# Designing a minibinder against a Bacillota amidase domain

The binder covers a mostly helical surface near the N-terminus of an amidase domain-containing protein from Bacillota. Leucines, methionines and a valine make the patch largely hydrophobic, with lysines, an asparagine and a glutamate among them. All structures and outcomes here are computed, and no experiment supports them.

Target sequence: MNILQDNLLLQMKKLNKAMLKAKDMENKSVVYFRKEVLEEAVVTLTEDPMASLVLFGVKNTVQIGPALVQRLKGIKGFLFHTVDKMSERGRAIDVDLINPLTGRVMTGSSSGSCVNILRGINDIAIGTDGGGSVLAPAMSTGLFSIMGKGLGLKGSHPRISTDNINFIPGIGVISHDYDLCKKAIGALSNMKEIGCSDIQNRKARVAVPKEGSVRLPNGKDMRRQLDKVVNEISGFVEIVEKDFKHIEDRHLAISTCEELFNEDIDMIITLEGPIDVYGTGDSVLGLFGQTGRDIQNNSGKYLLKVANMIDGTAITIPSDELGMGILIVGKKGVESGKLAIALGDRIRTLFPKPDLFERYFIEGYKEKDLGFWGWKGEDL

Starting binder, 65 residues: MTALLRFYAALLRANLDGELSEEEVLEGMEKFGEMKIREFEDDDDSDDEEFARKVLEYYIEEFIR

The binder's first helix lies across target Leu8, Met12, Leu38 and Val42, with polar links to target Asn16, Lys23 and Glu39. Its second helix touches target Leu9, Met12, Lys13 and Leu20. Each variant is built on and compared with the template, the best design so far. Substitutions are always in the binder, and target residues are marked as such.

## 1. Leu5 to Phe, Tyr8 to Phe, Asn15 to His

With Leu5 to Phe, Tyr8 to Phe and Asn15 to His, the variant comes out far behind in the prediction. In the template, Leu5 sits among target Leu8, Met12, Leu45 and Thr46, Tyr8 rests on target Leu8, Leu9 and Met12, and Asn15 hydrogen-bonds to target Asn16. The variant has no reliable placement. Rings at 5 or 15 may be too bulky, but no substitution can be blamed individually.

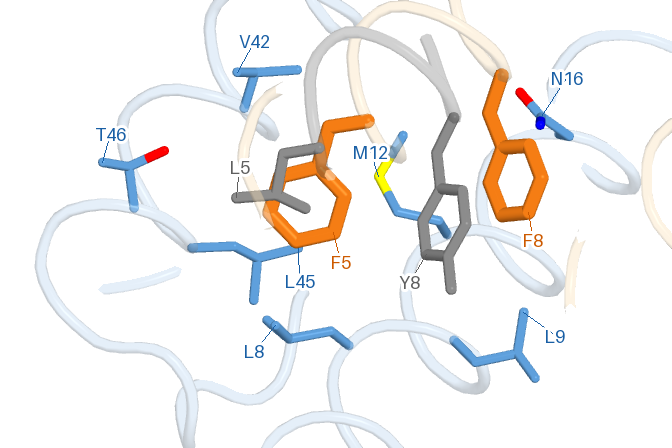
Leu5 to Phe and Tyr8 to Phe near target Leu8, Leu9, Met12 and Leu45, with old side chains gray, new ones orange and target residues blue. Each close-up shows one of several predicted models, with close polar atoms joined by dashes; the text counts only contacts that most of the models share.

## 2. Arg6 to Val, Leu16 to Glu, Glu22 to Ile

Combining Arg6 to Val, Leu16 to Glu and Glu22 to Ile leaves the prediction far behind, and the binder's position becomes uncertain. Valine cannot replace the salt bridge from Arg6 to target Glu39, and Glu16 puts a charge where leucine lay against target Met19. Either could be costly, as could changing Glu22, which rests on target Leu20.

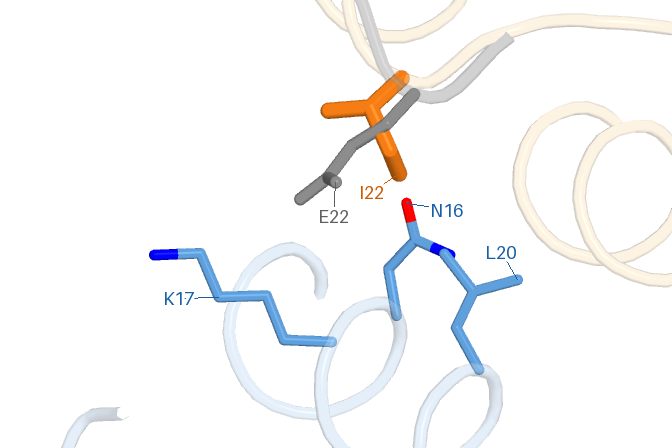
Glu22 to Ile, laid onto the earlier design's pose, beside target Asn16, Lys17 and Leu20.

## 3. Arg6 to Phe, Leu16 to Ile, Glu22 to Val

The variant carrying Arg6 to Phe, Leu16 to Ile and Glu22 to Val comes out far behind in the prediction. Ile16 adds target Leu20, Phe33 and Lys35 to its neighbours, and binder Asp17 pairs with that lysine. However, Phe6 keeps only the contact with target Val42, Val22 hardly reaches target Leu20, and binder Leu5 and Met29 leave target Met12. These losses, including the salt bridge to target Glu39, plausibly outweigh the gains.

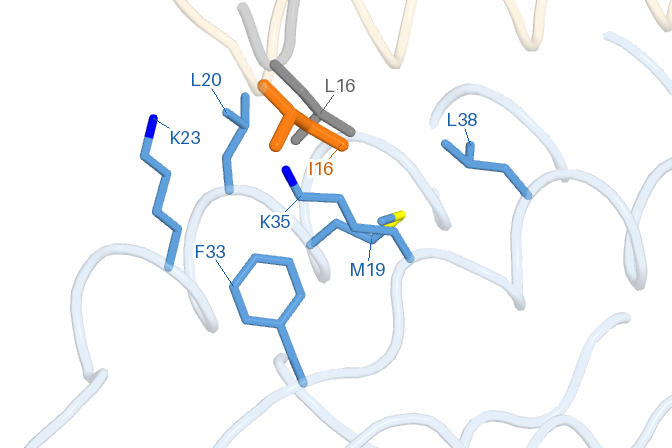
Leu16 to Ile among target Met19, Leu20, Lys23, Phe33 and Lys35.

## 4. Asn15 to Ser, Glu34 to Arg

Asn15 to Ser and Glu34 to Arg bring the variant out ahead in the prediction. The smaller Ser15 keeps both the hydrogen bond to target Asn16 and the contact with target Leu20. Glu34 had no stable partner, whereas Arg34 forms a salt bridge with target Asp6. Binder Met29 and Glu30 also settle against target Lys13, suggesting a better-seated second helix. Both substitutions enter the template, their separate effects unknown.

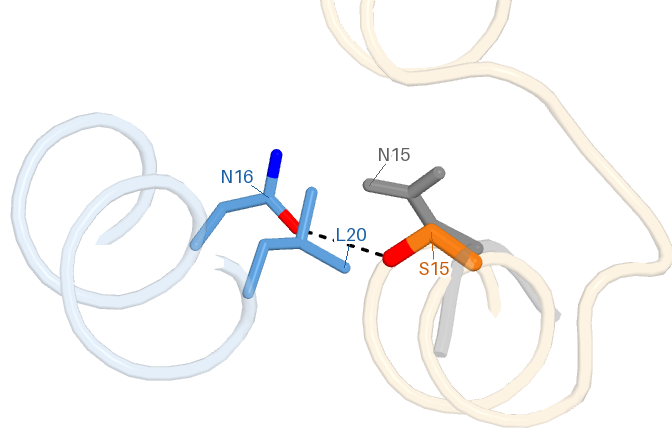
Asn15 to Ser beside target Asn16 and Leu20.

## 5. Glu22 to Ile, Met29 to Val

In the prediction, Glu22 to Ile with Met29 to Val falls far behind, without a dependable binding position. Met29 reaches target Met12 and Lys13 in the template, a span that valine may be too short to cover. Both new residues also branch at the beta carbon, which helices tend to disfavor.

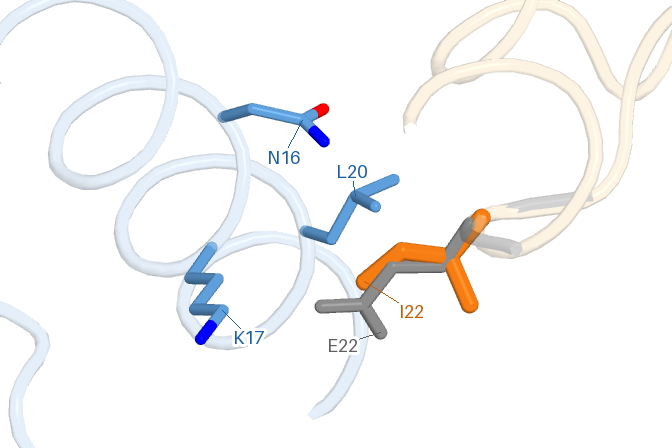
Glu22 to Ile near target Asn16, Lys17 and Leu20.

## 6. Leu4 to Ile, Ala9 to Leu, Leu16 to Asp

Leu4 to Ile, Ala9 to Leu and Leu16 to Asp together come out far behind in the prediction. The template's Leu4 touches target Gln5, Ala9 faces target Leu38, and Leu16 lies on target Met19. No trustworthy complex emerges for the variant, so crowding at 9 and a poorly accommodated charge at 16 are only possible explanations.

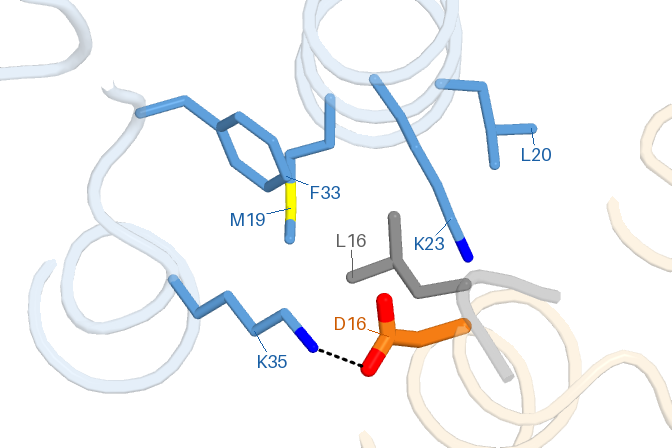
Leu16 to Asp near target Met19, Leu20, Lys23 and Phe33.

## 7. Leu5 to Val, Lys36 to Asn, Glu41 to Leu

With Leu5 to Val, Lys36 to Asn and Glu41 to Leu, the prediction moves ahead. Val5 retains target Leu8, Val42 and Leu45 but gives up target Met12 and Thr46, the latter now met by binder Thr2. Loop positions 36 and 41 make no lasting target contact before or after. Binder Leu4, Ser15 and Glu30 each shed some packing, so the contacts do not readily explain the gain. All three substitutions carry forward.

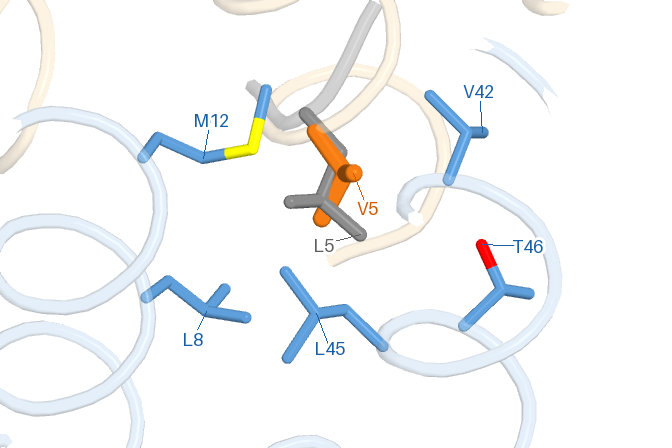
Leu5 to Val among target Leu8, Met12, Val42, Leu45 and Thr46.

## 8. Thr2 to Ser, Ala10 to Leu, Leu12 to Ser

The set of Thr2 to Ser, Ala10 to Leu and Leu12 to Ser comes out ahead in the prediction. Leu12 lay against target Leu15, Asn16 and Leu38. Serine loses the first of these but hydrogen-bonds to the asparagine, with which binder Ser15 also gains hydrogen bonding. Satisfying that polar amide may offset the lost bulk and the loss of a salt bridge between binder Arg13 and target Glu39. Ser2 only grazes target Thr46, and Leu10 has no steady partner. This variant becomes the template.

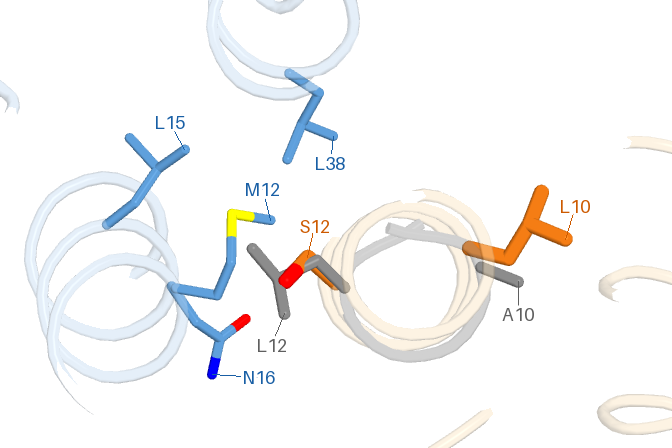
Leu12 to Ser and Ala10 to Leu, with target Met12, Leu15, Asn16 and Leu38.

## 9. Tyr8 to Met, Arg13 to Glu

Tyr8 to Met and Arg13 to Glu come out about level in the prediction. Met8 holds target Leu9 and Met12 but not target Leu8. Glu13 removes a positive charge near target Lys35, yet gives up most of arginine's contact with target Leu38. Gains and losses may cancel, and the template stays.

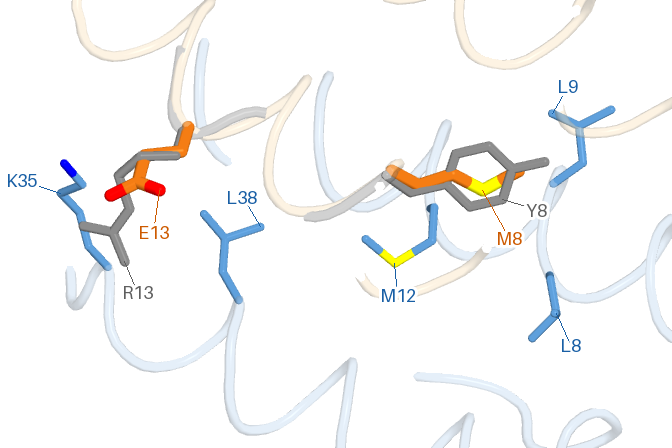
Tyr8 to Met and Arg13 to Glu near target Leu8, Leu9, Met12, Lys35 and Leu38.

## 10. Ala9 to Val, Leu16 to Trp, Glu30 to Ala

The prediction puts Ala9 to Val, Leu16 to Trp and Glu30 to Ala far behind, with no convincing placement. By now Leu16 nestles against target Met19, Leu20 and Phe33, where tryptophan may not fit. Val9 adds bulk near target Met12, Leu38 and Val42, and Ala30 cannot keep the salt bridge to target Lys13.

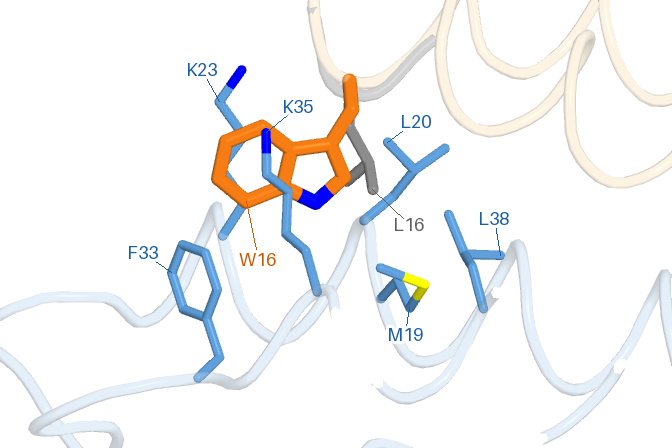
Leu16 to Trp among target Met19, Leu20, Lys23 and Phe33.

## 11. Leu4 to Glu, Ala9 to Glu, Arg13 to Phe

Leu4 to Glu, Ala9 to Glu and Arg13 to Phe make a variant that comes out far behind in the prediction. Glu9 brings a negative charge close to target Glu39, and binder Arg6 loses its salt bridge to that residue, a likely cost. Phe13 preserves contact with target Leu38, while Glu4 loses leucine's light touch on target Gln5 and Leu8.

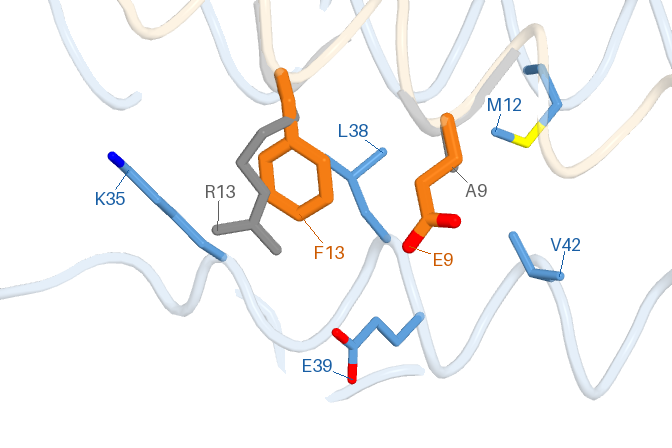
Ala9 to Glu and Arg13 to Phe near target Lys35, Leu38, Glu39 and Val42.

## 12. Ser2 to Ala, Leu4 to Ala, Ser15 to Thr

With Ser2 to Ala, Leu4 to Ala and Ser15 to Thr, the design comes out behind in the prediction. Thr15 still has a hydroxyl, but leans on target Leu20 instead of hydrogen-bonding to target Asn16. That lost bond is a plausible cause, since positions 2 and 4 had only marginal contacts.

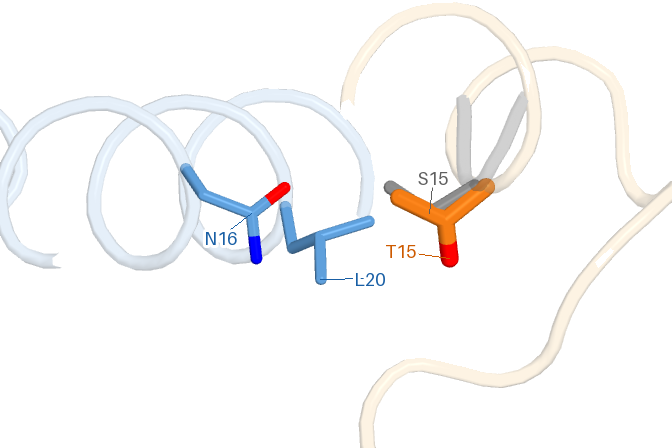
Ser15 to Thr beside target Asn16 and Leu20.

## 13. Glu22 to Asp, Leu26 to Lys, Glu30 to Asp

Glu22 to Asp, Leu26 to Lys and Glu30 to Asp end up behind in the prediction. Asp30 preserves the salt bridge to target Lys13, but the shorter Asp22 scarcely reaches target Leu20. Lys26 trades leucine's packing on target Lys13 for a position near the like-charged target Lys368. Thinner packing and repulsion may both contribute.

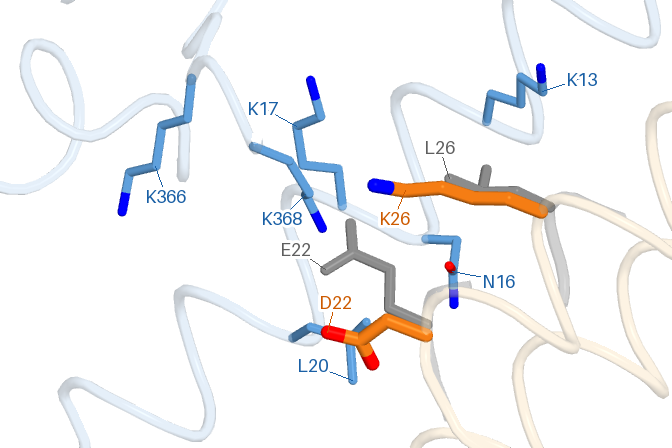
Glu22 to Asp and Leu26 to Lys near target Lys13, Leu20 and Lys368.

## The resulting design

The best design is variant 8, which comes out far ahead of the start in the prediction and has a confidently modelled interface. It carries Thr2 to Ser, Leu5 to Val, Ala10 to Leu, Leu12 to Ser, Asn15 to Ser, Glu34 to Arg, Lys36 to Asn and Glu41 to Leu.

Final sequence: MSALVRFYALLSRASLDGELSEEEVLEGMEKFGRMNIREFLDDDDSDDEEFARKVLEYYIEEFIR

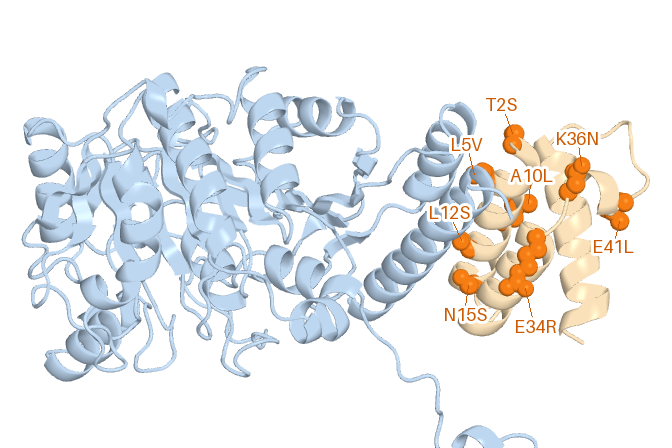
The final complex, with the target pale blue, the binder pale orange and side chains that differ from the start as orange spheres.

## What this target wants

Every variant changes several positions, so these preferences are inferences. The predictions favor moderate hydrophobic bulk along the binder's first helix: Val5 against target Leu8, Val42 and Leu45, tyrosine or perhaps methionine at 8 against target Leu9 and Met12, and Leu16 against target Met19, Leu20 and Phe33, with a backbone hydrogen bond to target Lys23. Position 9 fares best as alanine, and serines at 12 and 15 suit target Asn16.

Charge pairs border this core: binder Arg6 with target Glu39, Asp17 with target Lys35, and Glu30 with target Lys13. The pairing of Arg34 with target Asp6 is not among the final contacts. On the second helix, the predictions favor the reach of Glu22, Leu26 and Met29.

Variants that replace Arg6, Ala9, Leu16 or Glu22 all fall behind, so those residues are best kept. The predictions also argue against a ring at 5, an acid near target Glu39, a lysine at 26, and any residue at 15 that gives up the hydrogen bond to target Asn16.